# Design review: a nanobody against Terrisporobacter coenzyme PQQ synthesis protein D

Target, coenzyme PQQ synthesis protein D (possibly a single domain): MKIKKEFCMRNICGENTLVPIGETASSFKGIIKVNHIGSFIWNSLESAKNEDEIVSMVMDKYSLDLREARSDVDGFIKYLKNVNII

Starting nanobody, numbered sequentially along the chain: QVQLQESGGGLVQAGGSLRLSCAASGFTSDSPLEGWYRQAPGKEREFVAWILNELLEAYADSVKGRFTISRDNAKNTVYLQMNSLKPEDTAVYYCARQVLGRDGNRYYWGQGTQVTVSS

Predicted structure:
Amino acid sequence: MKIKKEFCMRNICGENTLVPIGETASSFKGIIKVNHIGSFIWNSLESAKNEDEIVSMVMDKYSLDLREARSDVDGFIKYLKNVNII
Amino acid sequence: QVQLQESGGGLVQAGGSLRLSCAASGFTSDSPLEGWYRQAPGKEREFVAWILNELLEAYADSVKGRFTISRDNAKNTVYLQMNSLKPEDTAVYYCARQVLGRDGNRYYWGQGTQVTVSS
């Protein structure tokens, strides 16, 4: 999947924050905080072959079952699509 | 029948704090996005904050660092902790839940709760 809007990930007080940069800073007036699982999903978006691969990677890395991992990945991706980040 | 019910609004002096609550009932487990919008008189409804389980919190620039969204899964309730309130935060605050379905997004809204911040 391709990220349409530019963000810089910063760790602020132990929390990962996606901060809009470049043209995104003009069109997206907000910030997004992600936990460690959310950060992993974000970092996997452009390198993974598909959503199913991201689900498998999350299950393996965080010892989540399929239902939990599918729910997290699907929710995260649908949110990003809803706000036109991907 | 789905319902969202806000509470916790009121009148507060600038610099003060309020905690809004949004209790949800009648929803299935497929409602991943929950959040808050606000509408001041004569203005469009604007985004305040969203939460996606424990993965993601999003905030508008106007409230970042002052407002915190959180969720109590056992109570199926979303909270908005509002600190360092300013007169420009005066608005009707609506909680919202977005169900991400196959045929598009469906939004559910509460009735709204008034927050008034005096100088």

Every effect described here rests on a computed assessment of a predicted structure, and neither structures nor outcomes were measured.

## 1. L55→I

The CDR2 substitution L55→I outperformed the starting design in silico and became the current lead. Like leucine, isoleucine formed a backbone hydrogen bond with target N35 and lay against I37, D72 and F76. It also packed against N35, while binder N53 gained hydrogen bonds to target S71 and D72. Branching nearer the backbone may have seated the loop better.

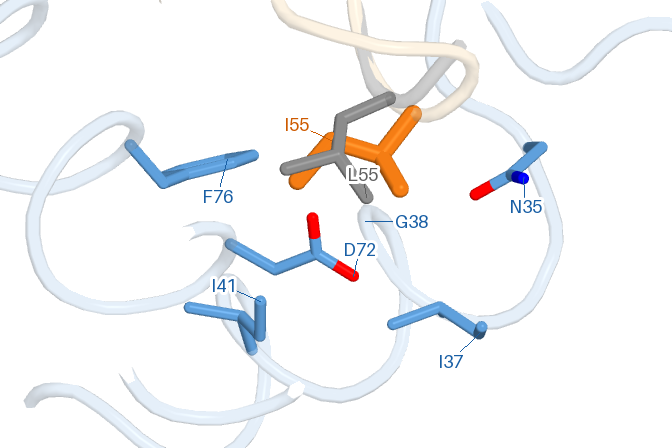
L55→I, with the old side chain gray, the new one orange and target residues, including N35, I37, D72 and F76, blue. Only one of the repeated predictions is pictured each time, with dashes for its possible hydrogen bonds; the text follows the consensus of the predictions, so the two can differ.

## 2. L56→I

The same exchange at the next CDR2 position, L56→I, scored far below the current lead. Leucine had occupied a hydrophobic patch formed by target I32, V34, F76 and Y79, and with isoleucine the nanobody could not be placed reliably. Since the two are isomers, shape probably mattered here.

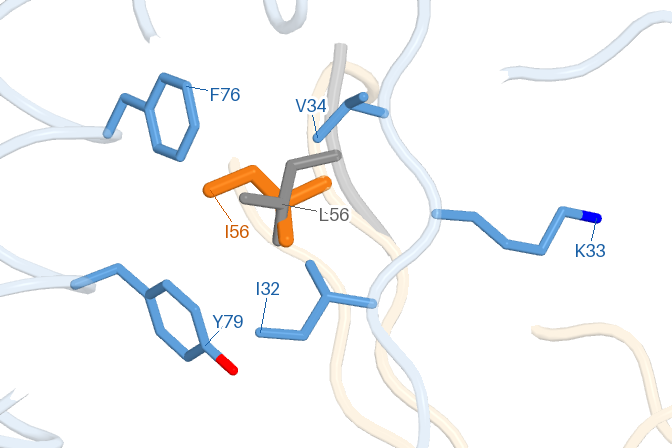
L56→I beside target I32, V34, F76 and Y79.

## 3. N105→V

In CDR3, N105→V was predicted to be deleterious. The asparagine had only grazed target K78, yet the variant's binding mode was uncertain. So marginal a contact did not explain the loss.

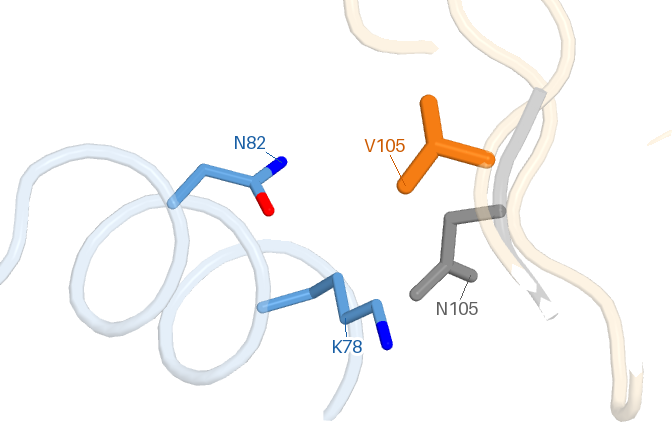
N105→V near target K78 and N82.

## 4. I55→P

The CDR2 variant I55→P underperformed by a wide margin in silico. Isoleucine had joined its backbone to target N35, whereas proline yielded no dependable model of the complex. Proline lacks an amide hydrogen and restricts the backbone, which probably disrupted that pairing.

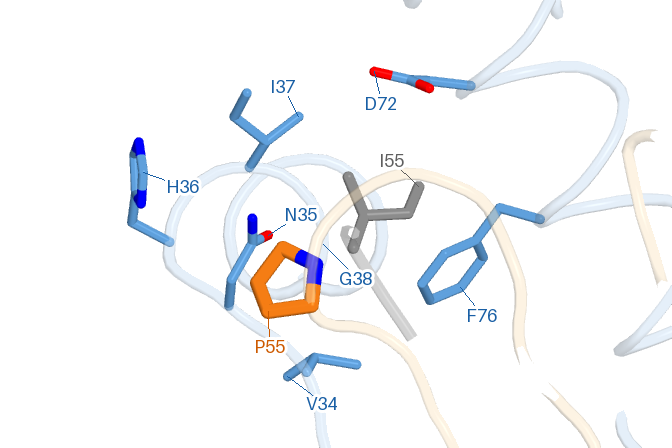
I55→P laid onto the earlier design's pose, near target N35, I37, D72 and F76.

## 5. Q98→Y

Q98→Y, in CDR3, was predicted to be beneficial and was carried forward. Tyrosine kept glutamine's contact with target K78 but gave up its hydrogen bond to target N82, which bonded to binder Y107 instead. The ring may have offered a better surface for the lysine's aliphatic stem, or the gain may have come through Y107.

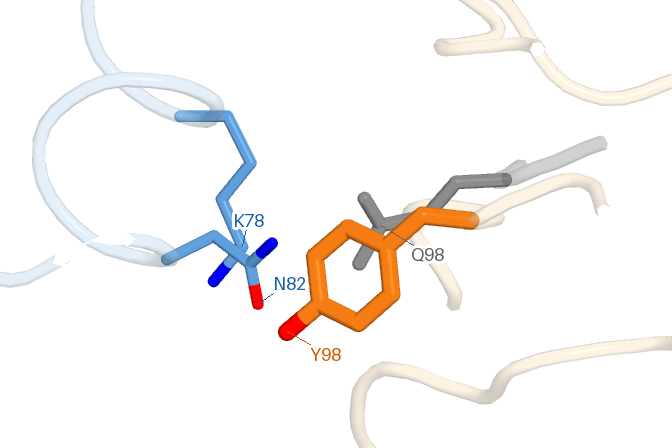
Q98→Y with target K78 and N82.

## 6. E57→T

With E57→T in CDR2, the design scored below the current lead. The main-chain hydrogen bond to target K33 survived, so the contacts gave no clear cause. Losing a negative charge near that lysine was one possibility, although no salt bridge had been modelled.

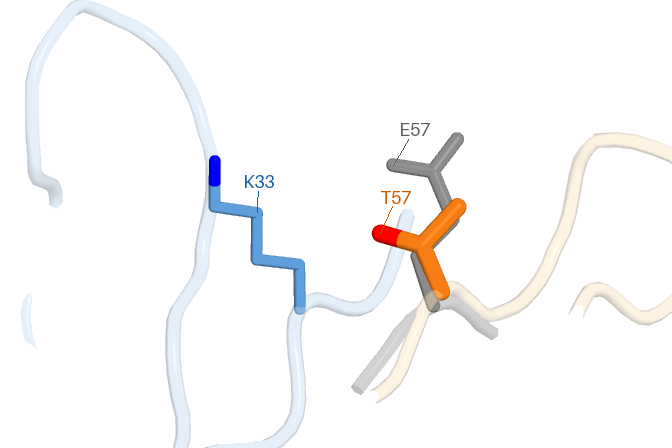
E57→T next to target K33.

## 7. E57→D

E57→D, at the same site, also underperformed in silico. Aspartate retained the charge and the backbone bond to target K33, and added packing against it. Charge alone therefore could not account for glutamate's advantage, and its greater length may have mattered.

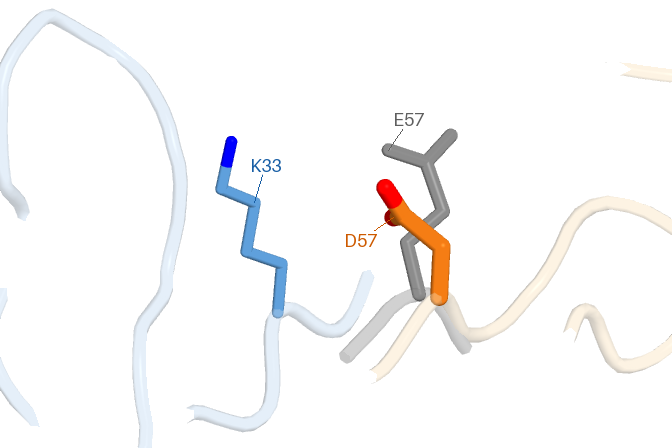
E57→D next to target K33.

## 8. L52→V

The CDR2 substitution L52→V scored far above the current lead and was adopted. Valine touched target G75 and F76, just as leucine had, while binder L33 in CDR1 gained contact with target K78. Glycine leaves a helix surface open to close approach, and a smaller side chain plausibly let the neighbouring loops settle against it.

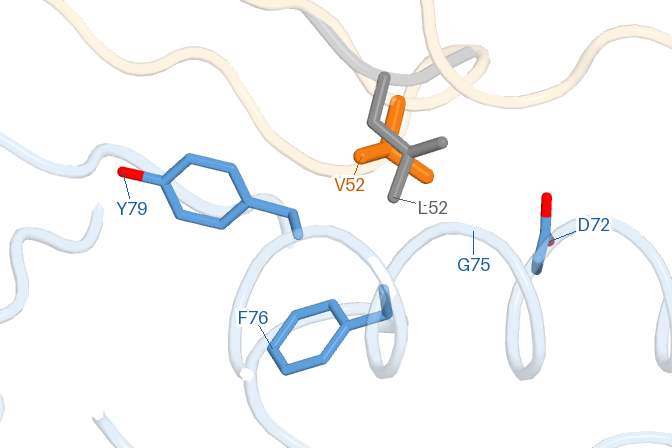
L52→V facing target D72, G75, F76 and Y79.

## 9. L56→R

L56→R in CDR2 was predicted to be strongly deleterious. Leucine's contacts with target I32, V34, F76 and Y79 gave way to an unreliable placement of the nanobody. The likely cost was forcing a long, charged side chain into a nonpolar site.

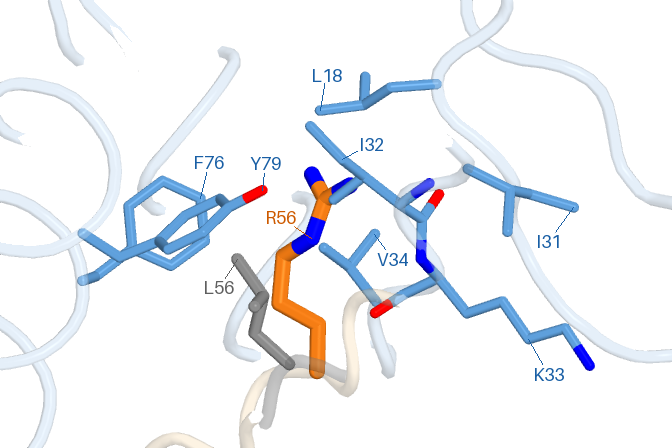
L56→R superimposed on the earlier design's pose, among target I32, V34, F76 and Y79.

## 10. Y107→R

The CDR3 variant Y107→R scored about level with the current lead and was not retained. Tyrosine had rested on target K78 and hydrogen-bonded to N82, while arginine found no lasting partner. Binder L100 and N105 picked up contact with K78, perhaps compensating.

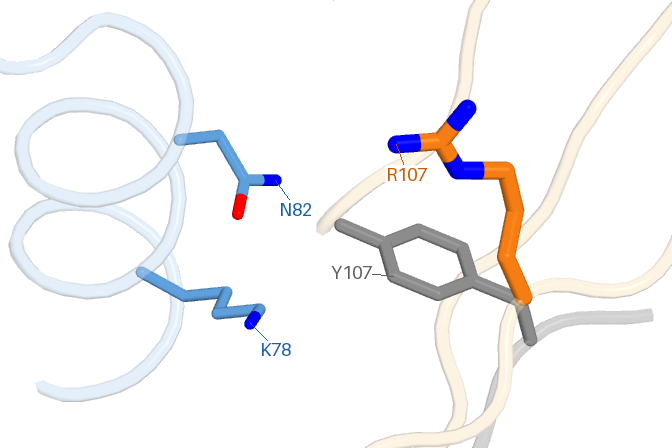
Y107→R near target K78 and N82.

## 11. P32→E, E54→A and I55→N

Combining P32→E in CDR1 with E54→A and I55→N in CDR2 gave a variant that scored far below the current lead. Binder E32 lost proline's contacts with target S71 and G75, while A54 kept the backbone bond to target N35. Binder N55 added hydrogen bonds to target N35 and D72 but no longer packed against G38, D72 or F76.

The nanobody shifted: its V52 moved from target F76 to Y79, its L33 left target K78, and its N53 lost the bond to target S71. Reduced hydrophobic packing at position 55 was a plausible cause, but no substitution was tested alone.

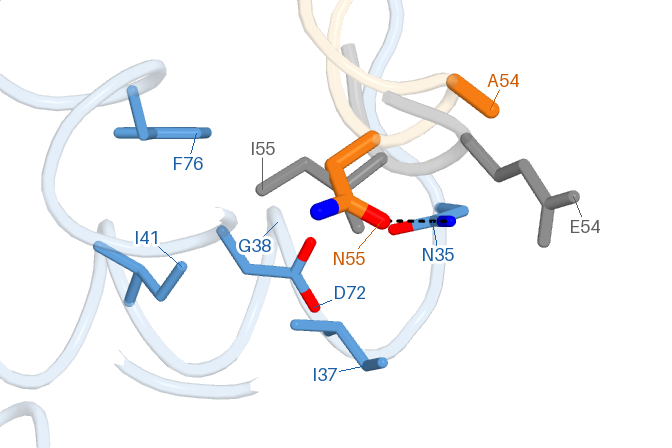
I55→N and E54→A with target N35, I37, D72 and F76.

## 12. Y107→E

Y107→E in CDR3 was predicted to be neutral, and tyrosine stayed. Glutamate maintained neither of the contacts with target K78 and N82, and binder L100 again met K78. With either charge tolerated, position 107 appeared to contribute little that could not be replaced.

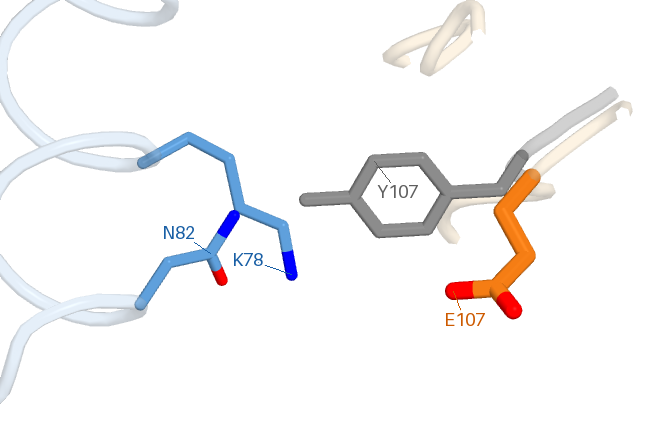
Y107→E near target K78 and N82.

## 13. L56→I

Repeated on a design now carrying Y98 and V52, L56→I underperformed in silico. This time the complex could be modelled, but isoleucine reached only target F76, losing I32, V34 and Y79. That supported the inference that leucine's shape filled the patch better.

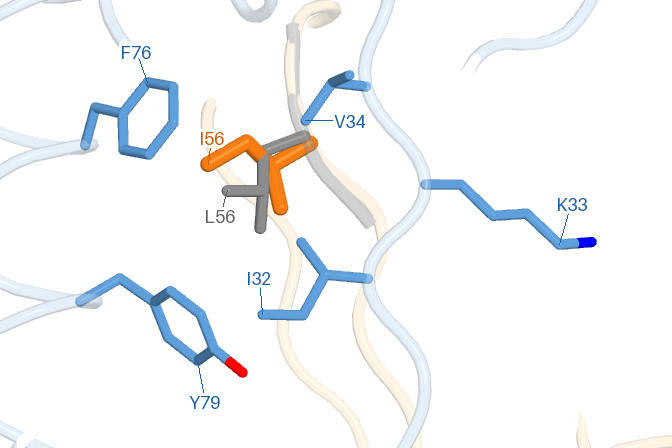
L56→I in the later background, beside target I32, V34, F76 and Y79.

## 14. A58→P

A58→P in CDR2 scored far below the current lead. Proline kept alanine's contact with target Y79 and added I32, but binder P32, V52 and I55 lost their respective contacts with target S71, F76 and G38. A rigid ring between the backbone-paired binder residues 57 and 59 may have distorted the wider interface.

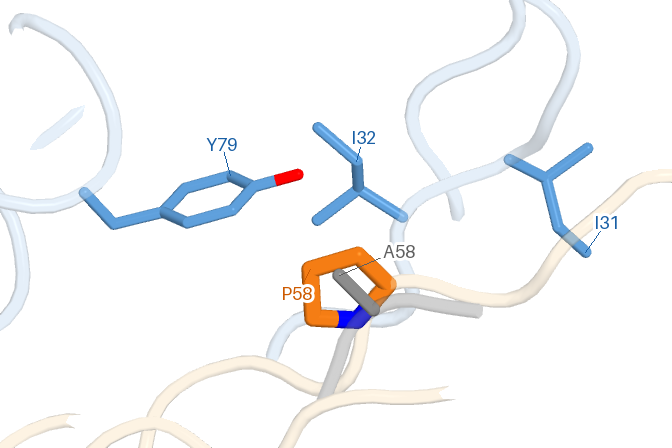
A58→P against target I31, I32 and Y79.

## 15. V52→I

The prediction for V52→I in CDR2 was deleterious. Isoleucine stayed on target G75 but exchanged F76 for Y79. Binder I55 also lost target G38, and framework residue D61 lost a hydrogen bond to the backbone of target G30. Valine had now surpassed both leucine and isoleucine, suggesting that space here was limited.

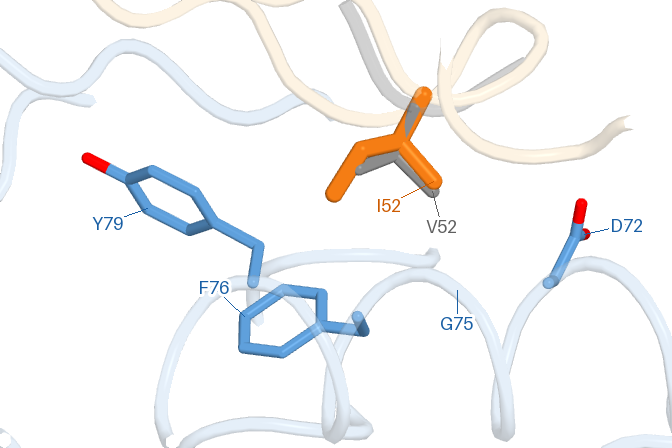
V52→I facing target G75, F76 and Y79.

## 16. Y98→R

In CDR3, Y98→R made no appreciable difference in silico, leaving the current lead unchanged. Arginine still lay along target K78 and added packing and a hydrogen bond with N82. Binder L33 and L100 gained contact with target G75 and K78, respectively, but packing on target S71, F76 and G38 was reduced. These gains and losses may have cancelled.

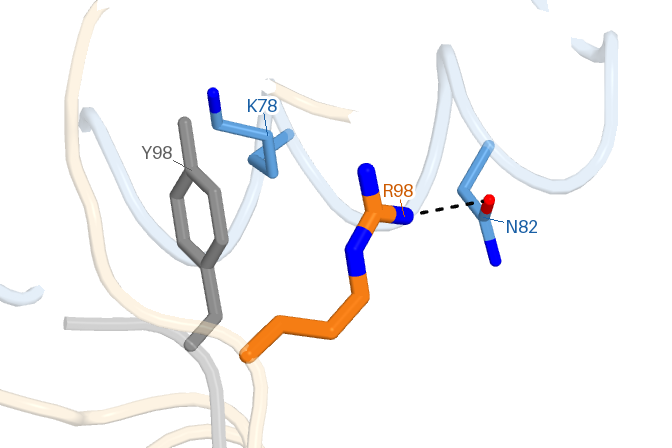
Y98→R with target K78 and N82.

## 17. L56→T

The CDR2 variant L56→T underperformed heavily in silico. Without leucine against target I32, V34, F76 and Y79, no trustworthy arrangement of the complex emerged. Threonine was probably too short and polar for this patch, and it shared isoleucine's branching near the backbone.

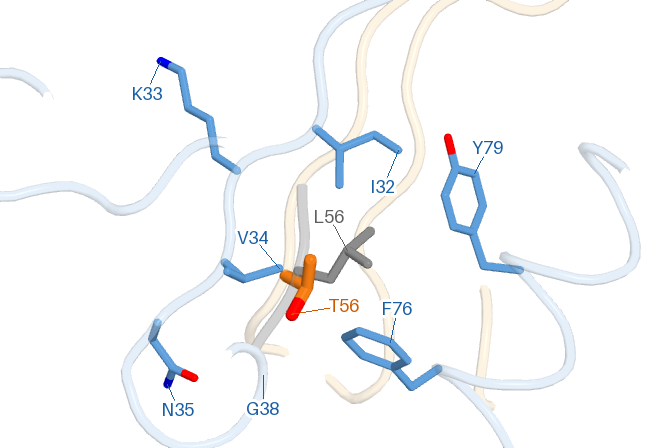
L56→T overlaid on the earlier design's pose, among target I32, V34, F76 and Y79.

## 18. P32→K, E57→T and Y98→L

Together, P32→K in CDR1, E57→T in CDR2 and Y98→L in CDR3 scored above the current lead, and all were kept. Binder K32 gave up proline's contacts with target S71 and G75, while T57 preserved the backbone bond to target K33 and L98 still touched target K78.

Nearby, binder S31 gained hydrogen bonds to target S71, binder L33 moved from target K78 and Y79 to G75, and binder V52 lost target F76. Removing proline may have freed CDR1 to rearrange, although the earlier combination containing P32→E had fared poorly. No single substitution could be credited, and E57→T alone had been deleterious in an earlier background.

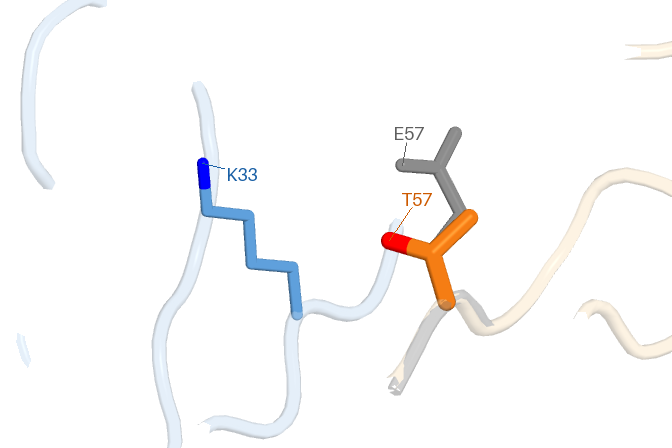
E57→T in the combined variant, next to target K33.

## The resulting design and what the target favored

Variant 18 was the best overall, scoring far above the start with a confidently predicted interface. It carried P32→K, L52→V, L55→I, E57→T and Q98→L, the last by way of tyrosine.

Final sequence: QVQLQESGGGLVQAGGSLRLSCAASGFTSDSKLEGWYRQAPGKEREFVAWIVNEILTAYADSVKGRFTISRDNAKNTVYLQMNSLKPEDTAVYYCARLVLGRDGNRYYWGQGTQVTVSS

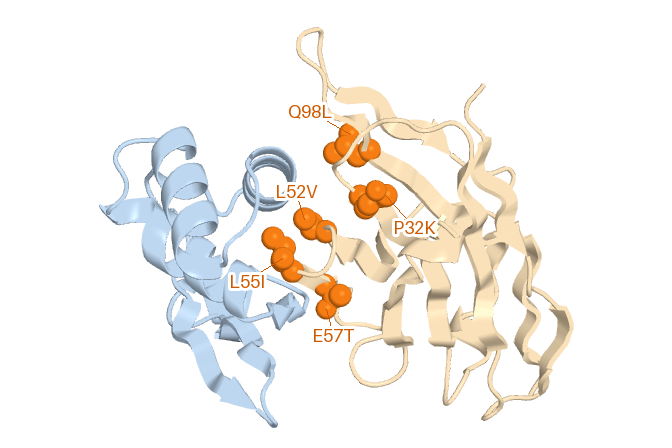
The final complex, with the target pale blue, the binder pale orange and side chains that differ from the start as orange spheres.

The predictions favored an interface centred on CDR2, with the backbones of binder residues 55, 57 and 59 paired to target N35, K33 and I31. Beside that pairing, they preferred closely fitted hydrophobic side chains: leucine at 56 for the target's I32, V34, F76 and Y79 patch, isoleucine at 55 against target I37 and F76, and the smaller valine at 52 over target G75.

Polar contacts bordered this core in the final model, with binder S31 and N53 bonded to target S71 and binder D30 forming a salt bridge with target R67. CDR3 was more permissive: position 98 accepted tyrosine, arginine or, in combination, leucine against target K78, and position 107 tolerated either charge.

The predictions argued against replacing binder L56, placing proline at 55 or 58, or enlarging V52. They also disfavored N105→V, shortening E57 on its own and, less certainly, a polar side chain at 55.